Q: What surface of the target does the binder cover?

A: The target is Stage V sporulation protein S, and the binder, a nanobody, lies across a stretch near its N-terminus and neighbouring strands and helices. All structures and binding effects here are model predictions, so experiments might show otherwise.

Q: These are the sequences, each numbered sequentially, with no antibody numbering scheme.

Target: MESNKDTQSQSPQVPKKVDRTVTGPLGEDSPQLLQVASGSTPSSVAGAIAGMIREKGYCELQAIGAGAVNQSVKAIAIARGYMAPSGIDLVCIPAFVDVKISGEDRTAIKFVIEPRHQRTH

Starting binder: QVQLVETGGGLVQPGGSLRLSCAASGFTFSYYAVGWARQVPGKGLEWVSYITSRGRTNYQDSVKGRFTISRDNAKSTVYLQMNSLKPEDTAVYYCATAIYDIDLGKYAFSWGQGTQVTVSS

Predicted starting complex, target first:
């Protein structure tokens, strides 16, 4: 028998399914942004970077705190390896940004990631 | 973590008004479109209104002219002003946004717990 001692933990639940027609406009305005945490797995973040680069040609990471910054840099390094066979050389530009998260103003580092080989002409 | 908390529901007579609020946390609110969906008793979720990150709005035909969506990025809050309410507006109203989920490798919807609106004499 499974030991799934489920308590009435505070798991919020939305009892339903989402009609796909409700989702279209929200998805179309979604930014190419990954929120990286100190617990994020660098290879998973790197996979998301590679996917966003392939689809839209750029990706942004947002990291708050030293651990998240560390995981972001590792993920970017890994993504460079993923993209190299395709002839794509990724670069990133970090910048401070102020964001509001969980009701509080926070300072984050945003990494803008894009292919370098755009020097034509 | 991403949280959306709706408030402002209640019981109101036909022709009355309510203002719903949705407090957002755990993400950079100003970057994302946000919207309202409702679950009418015995039916699935249906789209009501959305507002883009730049402030453009859209409404389901049945609520145009009666409902107004707005956002306050400084407070990370979206509002739905509902005027001239009808019994068919009775539903649980959910606030929603679409955020990229690194572990799923795709955009996923985040929903609040909902707030009940009942229009009845």
């Amino acid at each position: 028998m499974e030991s799934n001692k489920d308590t009435q933990s505070q798991s919020p639940q939305v009892p339903k399914k989402v009609d796909r027609t409700v989702t279209g406009p929200l998805g179309e305005d979604s930014p190419q942004l990954l929120q990286v945490a100190s617990g994020s797995t660098p290879s998973s973040v790197a996979g998301a970077i590679a996917g966003m680069i392939r689809e839209k040609g750029y990706c942004e990471l947002q990291a708050i705190g030293a651990g998240a910054v560390n995981q972001s840099v590792k993920a970017i390094a890994i993504a460079r390896g993923y993209m190299a066979p395709s002839g794509i050389d990724l670069v990133c530009i970090p910048a401070f940004v102020d964001v509001k998260i969980s009701g509080e103003d926070r300072t984050a580092i945003k990494f803008v990631i894009e292919p370098r080989h755009q020097r034509t002409h | 973590q991403v949280q959306l908390v709706e408030t402002g529901g209640g019981l109101v007579q036909p022709g009355g008004s309510l203002r719903l609020s949705c407090a957002a946390s755990g993400f950079t609110f100003s970057y994302y479109a946000v919207g309202w969906a409702r679950q009418v008793p015995g039916k699935g979720l249906e789209w009501v209104s959305y507002i883009t990150s730049r402030g453009r709005t859209n409404y389901q035909d049945s609520v145009k002219g009666r409902f107004t969506i707005s956002r306050d990025n400084a407070k990370s809050t979206v509002y739905l002003q509902m005027n001239s309410l009808k019994p068919e507006d009775t539903a649980v109203y959910y606030c929603a946004t679409a955020i990229y989920d690194i572990d799923l490798g795709k955009y996923a919807f985040s929903w609040g717990q909902g707030t009940q609106v009942t229009v009845s004499s």

Before I order Tyr107Asn, does it hurt binding?

A: Yes, predicted binding suffers. In the binder's CDR3, Tyr107 rests against target Ser30 and hydrogen-bonds to Gln32 and the backbone of Pro31. Asparagine is polar but probably too short to reach the same partners. The candidate has no reliable placement, so the starting binder remains the working design.

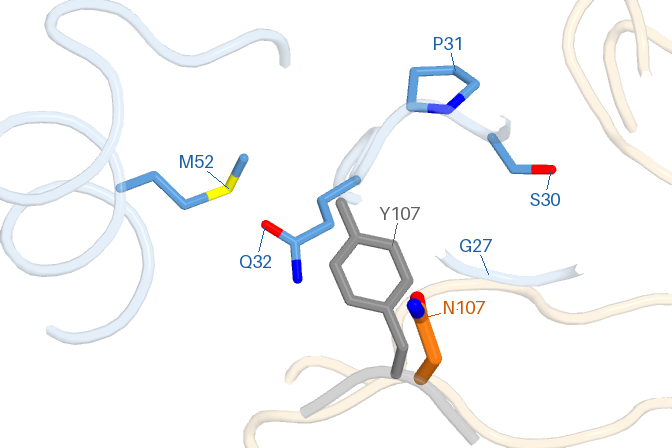
Tyr107Asn near target Ser30, Pro31 and Gln32, with the old side chain gray, the new one orange and target residues blue. Here and below, any dashes link polar atoms that lie close in one sampled model; the text goes by what most predictions agree on, which may be fewer bonds.

Q: I need something at least as good as the working design. Does Phe109Leu clear that bar?

A: Yes, it is predicted to surpass it by far. This CDR3 residue keeps target Thr23 and Leu26 and trades Val18 for Val22. The binder shifts, gaining hydrogen bonds from its Thr28 and Leu45 to target Gln35 and Val18, while losing contact with Val14. Leucine's smaller, still hydrophobic side chain may let it settle better. The mutation is carried forward.

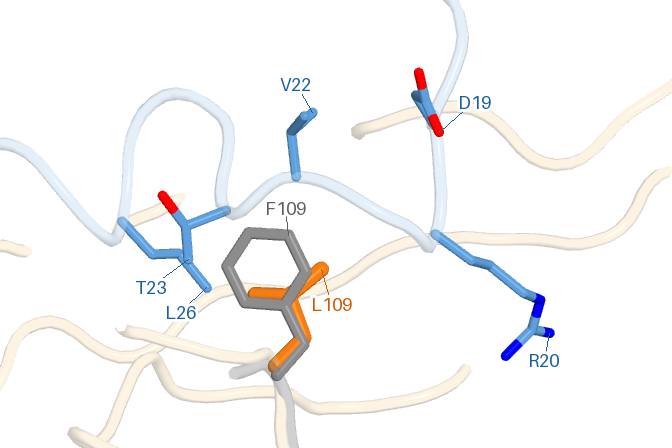
Phe109Leu near target Val22, Thr23 and Leu26, with the old binder laid onto the new pose.

Q: With Ile102Tyr and Tyr107Arg, is binding tightened or loosened?

A: Tightened, the predictions suggest. In CDR3, Tyr102 keeps isoleucine's contacts with target Leu34, Ser44 and Val45, adds Ala48, and hydrogen-bonds to the Gln35 backbone. Arg107 gives up contact with Met52 but retains the bonds to Pro31 and Gln32, adding one to Ser30 and a salt bridge with Glu55.

The binder shifts again: its Asp101 and Ala108 meet target Arg20, and its Lys106 meets Thr21, while Leu45 loses contacts. Neither mutation can be credited alone, and both join the working design.

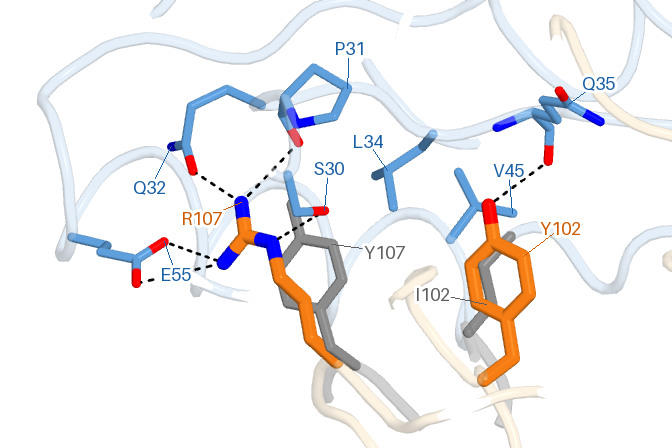
Ile102Tyr and Tyr107Arg near target Gln32, Leu34, Gln35 and Glu55.

Q: Is the candidate with Tyr100Thr and Ser110Arg predicted to be an improvement?

A: No, a large step backward, with no dependable pose. Both sit in CDR3. Tyr100 covers target Leu34, Ala48 and Met52, a hydrophobic patch that threonine is probably too small to fill. Ser110 only grazes target Arg20, which might repel an arginine. Either mutation could be responsible.

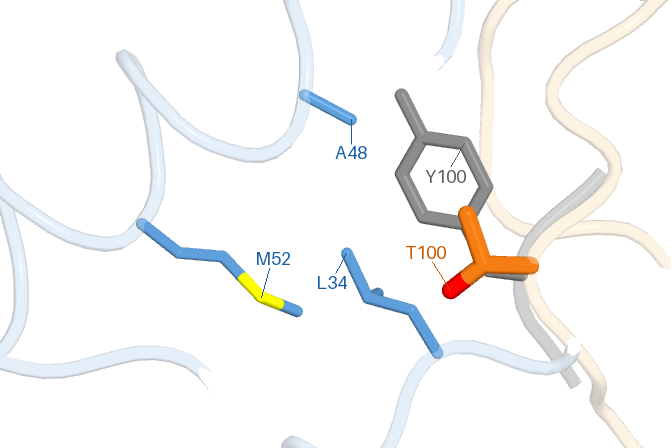
Tyr100Thr near target Leu34, Ala48 and Met52.

Q: Following Lys106Gln, how does the binder compare with the working design?

A: It is predicted to bind much worse, and cannot be placed with confidence. Lys106, in CDR3, lies against target Thr21. Glutamine is shorter and uncharged, but that modest contact does not explain so large a drop.

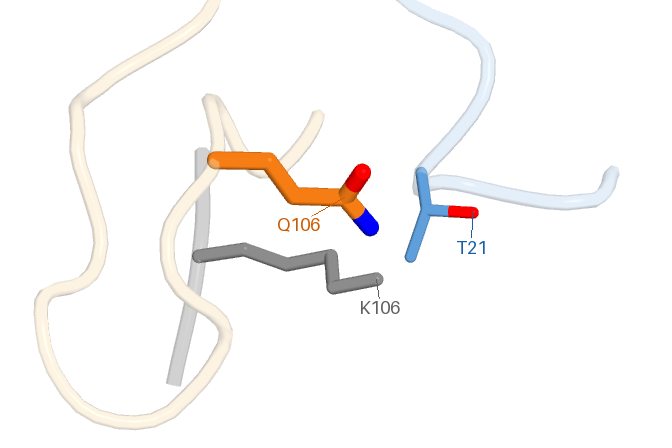
Lys106Gln near target Thr21, with the candidate laid onto the earlier pose.

Q: Is the candidate with Tyr32Ser and Ala108Glu worse at binding?

A: Yes, far worse in the predictions, and its position is uncertain. Serine removes the CDR1 ring that rests on target Pro31, and aromatic rings generally pair well with proline. In CDR3, Ala108 touches target Arg20. Glutamate could in principle complement that charge, but the pair's result leaves its own effect unknown.

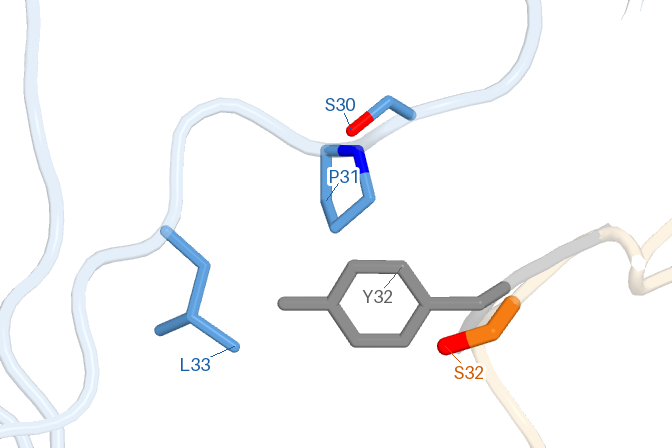
Tyr32Ser near target Ser30, Pro31 and Leu33, with the candidate laid onto the earlier pose.

Q: Before Ala33Leu goes on the order sheet, does it hurt binding?

A: Yes, predicted binding suffers badly. Ala33, in CDR1, touches target Leu26 and Asp29 and bonds to Asp29 through its backbone. Leucine keeps only Leu26. The binder moves, losing hydrogen bonds from its Gly26 and Thr28 to target Ser102 and Gln35. There seems to be little room for a larger side chain.

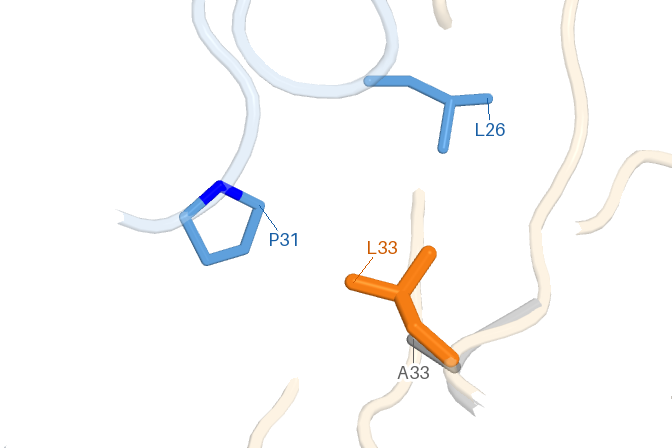
Ala33Leu near target Leu26 and Pro31, with the old binder laid onto the new pose.

Q: Does the candidate with Phe27Thr and Tyr32Met at least match the working design?

A: No, it is expected to fall far short. In CDR1, Phe27 only brushes target Gln35, Lys100 and Ile101, and threonine gains a hydrogen bond to Gln35. Met32, however, loses Pro31 and finds no lasting partner. The pose shifts, and binder Gly26 swaps its bonds to target Gln35 and Ser102 for Gln62 and Lys100. Removing either ring may unsettle the loop.

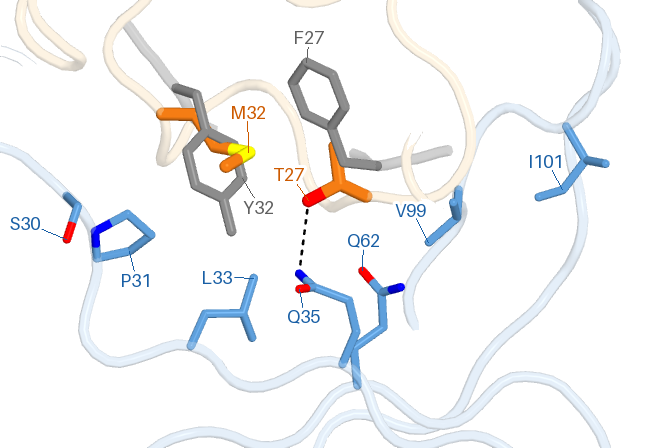
Phe27Thr and Tyr32Met near target Pro31, Gln35 and Ile101.

Q: Does Thr52Leu tighten or loosen binding?

A: It tightens it, as modelled, and the mutation enters the working design. This CDR2 position lies against target Asp29 both before and after, so the contacts offer no clear explanation. Leucine may simply cover more surface there.

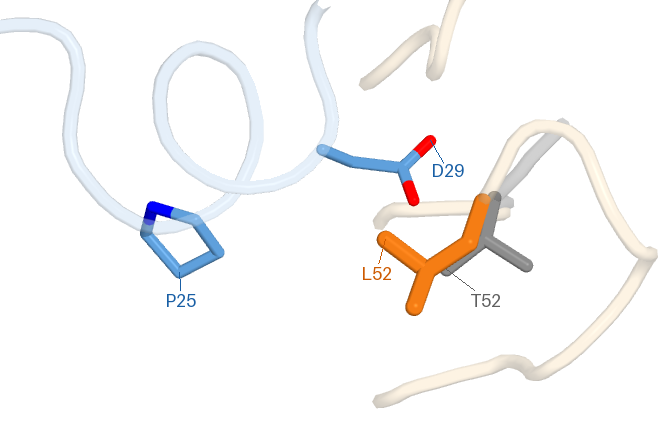
Thr52Leu near target Pro25 and Asp29.

Q: Is Ala98Ile predicted to improve on the working design?

A: No, it is a step backward. In CDR3, Ala98 touches target Thr23 and Leu26, and its backbone bonds to Ser30. Isoleucine adds Gly27 but loses that bond. Binder Leu109 also leaves Thr23 and Leu26 for Arg20, suggesting that the extra bulk displaces a useful neighbour.

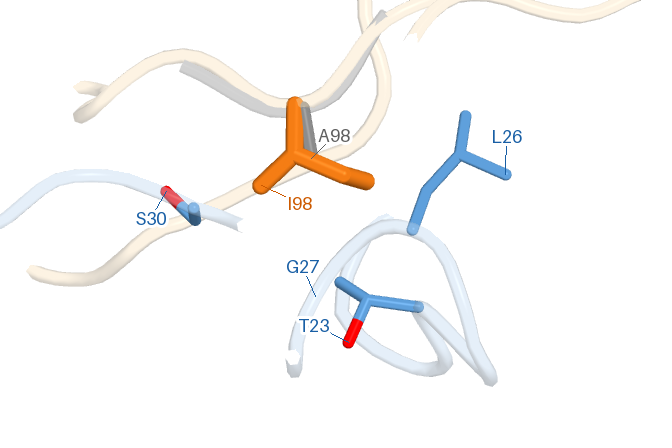
Ala98Ile near target Thr23, Leu26, Gly27 and Ser30.

Q: Following Ala98Ser and Leu104Ala, how does binding compare?

A: The candidate is predicted to bind worse. Ser98 keeps alanine's contacts and adds a hydrogen bond to target Ser30. Further along CDR3, Ala104 loses leucine's faint touch on target Arg20 and Thr21. Binder Leu45 regains contacts, but Asp101 loses its salt bridge and Lys106 leaves Thr21. Those losses may outweigh the gains, though neither mutation is isolated.

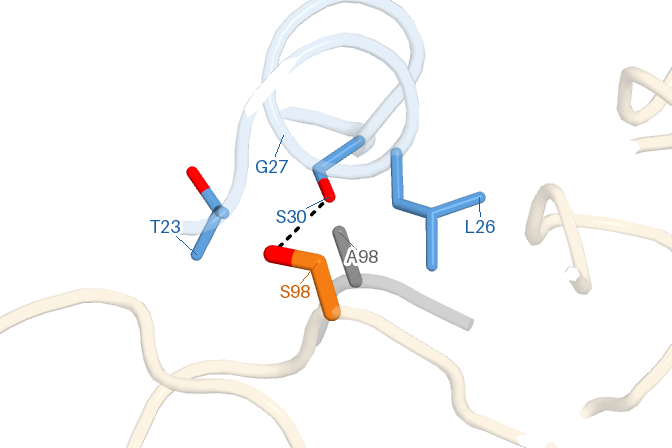
Ala98Ser near target Thr23, Leu26 and Ser30.

Q: Is the candidate with Asp101Tyr and Leu104Arg worse than the working design?

A: Yes, predicted binding is much worse, with no trustworthy pose. Tyrosine removes the CDR3 charge that pairs with target Arg20, while arginine puts a positive charge at a position skimming that same residue. Both changes plausibly work against it.

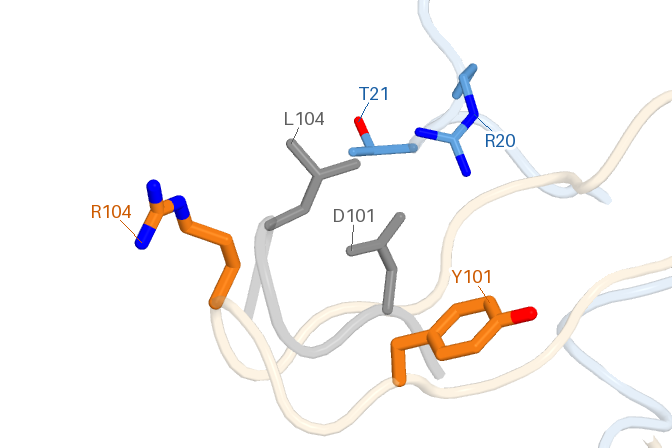
Asp101Tyr and Leu104Arg near target Arg20 and Thr21, with the candidate laid onto the earlier pose.

Q: Before I order Leu52Asn with Ala98Tyr, does that pair hurt binding?

A: Yes, binding is expected to suffer. Asn52 still touches target Asp29. Tyr98 spreads onto target Gly27 and Ser30 but loses the backbone bond to Ser30. Binder Trp47 gains contacts, while Asp101, Tyr102 and Lys106 lose target Arg20, Ala48 and Thr21, respectively. Crowding of CDR3 is plausible, though Asn52 may contribute.

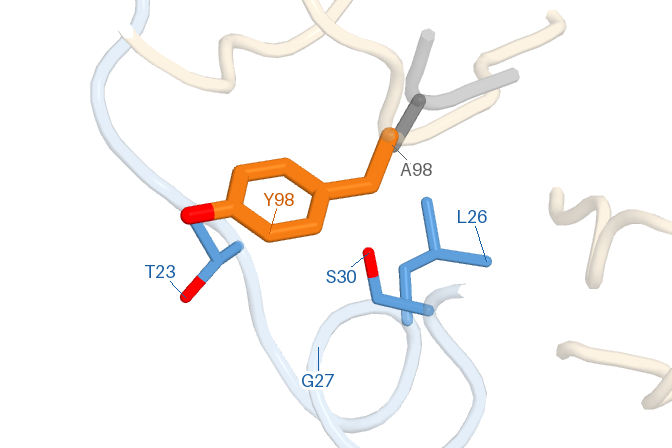
Ala98Tyr near target Thr23, Leu26, Gly27 and Ser30.

Q: I need to match the working design or beat it. Does Asp101Gln manage that?

A: No, it falls far short in the predictions. Neutral glutamine loses the salt bridge with target Arg20 and makes no steady contact. The binder shifts, and its Gly26 and Thr28 lose hydrogen bonds to target Gln35 and Ser102. As a lone mutation, it suggests that the charge pair helps hold the whole arrangement.

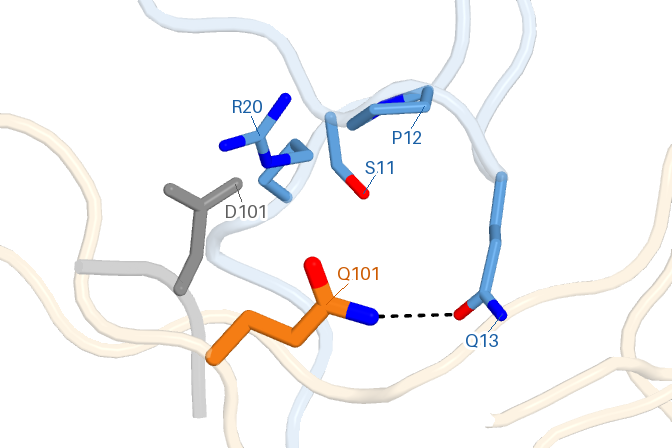
Asp101Gln with target Ser11, Pro12, Gln13 and Arg20.

Q: With Thr97Trp, is binding tightened or loosened?

A: Greatly loosened, going by the predictions, and no convincing pose emerges. Thr97, at the base of CDR3, scarcely reaches target Leu26. Tryptophan's bulk may distort the loop, but the contacts do not establish a cause.

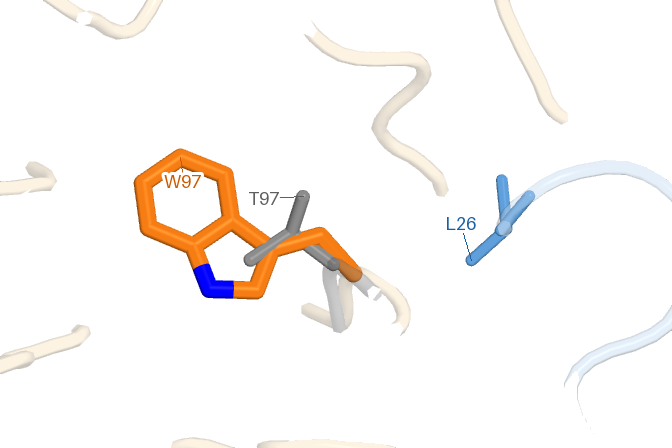
Thr97Trp near target Leu26, with the candidate laid onto the earlier pose.

Q: Is Tyr32Arg predicted to be an improvement?

A: No, a step backward. In CDR1, arginine keeps the contact with target Pro31 and adds a hydrogen bond to Ser30. However, binder Ala98 loses its own bond to Ser30, and Tyr50 leaves target Leu26. The new bond may come at the old one's expense, and a ring may suit the proline better.

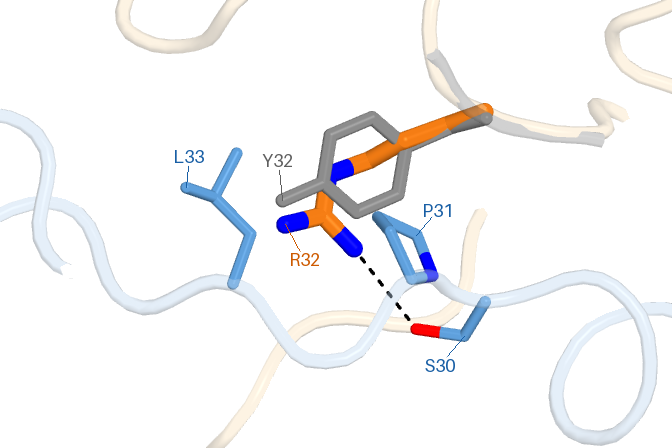
Tyr32Arg near target Ser30, Pro31 and Leu33.

Q: Following Tyr102Asp and Lys106Met, how does the binder compare?

A: It is predicted to bind far worse and has no reliable placement. Aspartate replaces the CDR3 ring against target Leu34, Val45 and Ala48, where a short, charged side chain is probably unwelcome. Methionine removes the charge beside target Thr21. Since Lys106Gln alone also fares poorly, the loss cannot be assigned to Asp102 only.

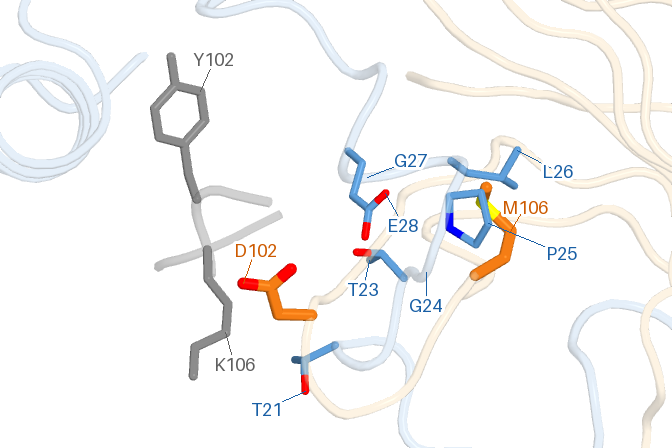
Tyr102Asp and Lys106Met with target Thr21, Thr23 and Leu26, with the candidate laid onto the earlier pose.

Q: Which design comes out best overall?

A: The one carrying Thr52Leu, Ile102Tyr, Tyr107Arg and Phe109Leu. Its interface is confidently modelled, and it is predicted to bind far better than the starting binder.

Final binder: QVQLVETGGGLVQPGGSLRLSCAASGFTFSYYAVGWARQVPGKGLEWVSYILSRGRTNYQDSVKGRFTISRDNAKSTVYLQMNSLKPEDTAVYYCATAIYDYDLGKRALSWGQGTQVTVSS

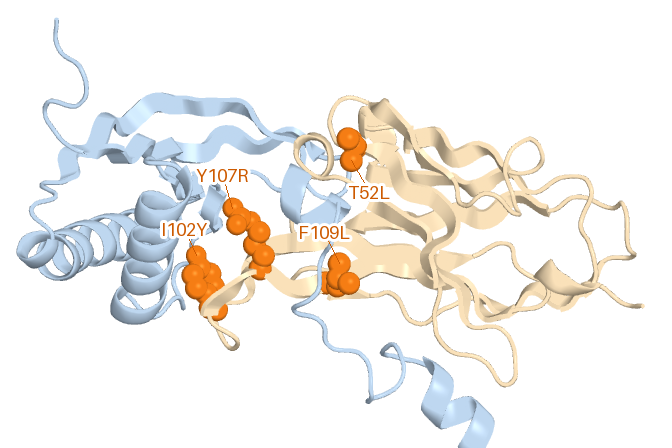
The final complex, with the target pale blue, the binder pale orange and side chains that differ from the start as orange spheres.

Q: What does this target want from a binder?

A: The predictions favor an interface carried largely by CDR3. Binder Tyr100 and Tyr102 cover the hydrophobic surface around target Leu34 and Ala48, and Leu109 suits Thr23 and Leu26. Binder Asp101 and Arg107 complement target Arg20 and Glu55, although the evidence for Tyr100, Tyr102 and Arg107 comes from paired mutations. They also favor binder Tyr32 against target Pro31, Leu52 beside Asp29, and keeping Lys106, for reasons less clear.

They disfavor added bulk at binder positions 33, 97 and 98, a short side chain at 107, and loss of the negative charge at 101. A new hydrogen bond is not enough when established contacts disappear elsewhere.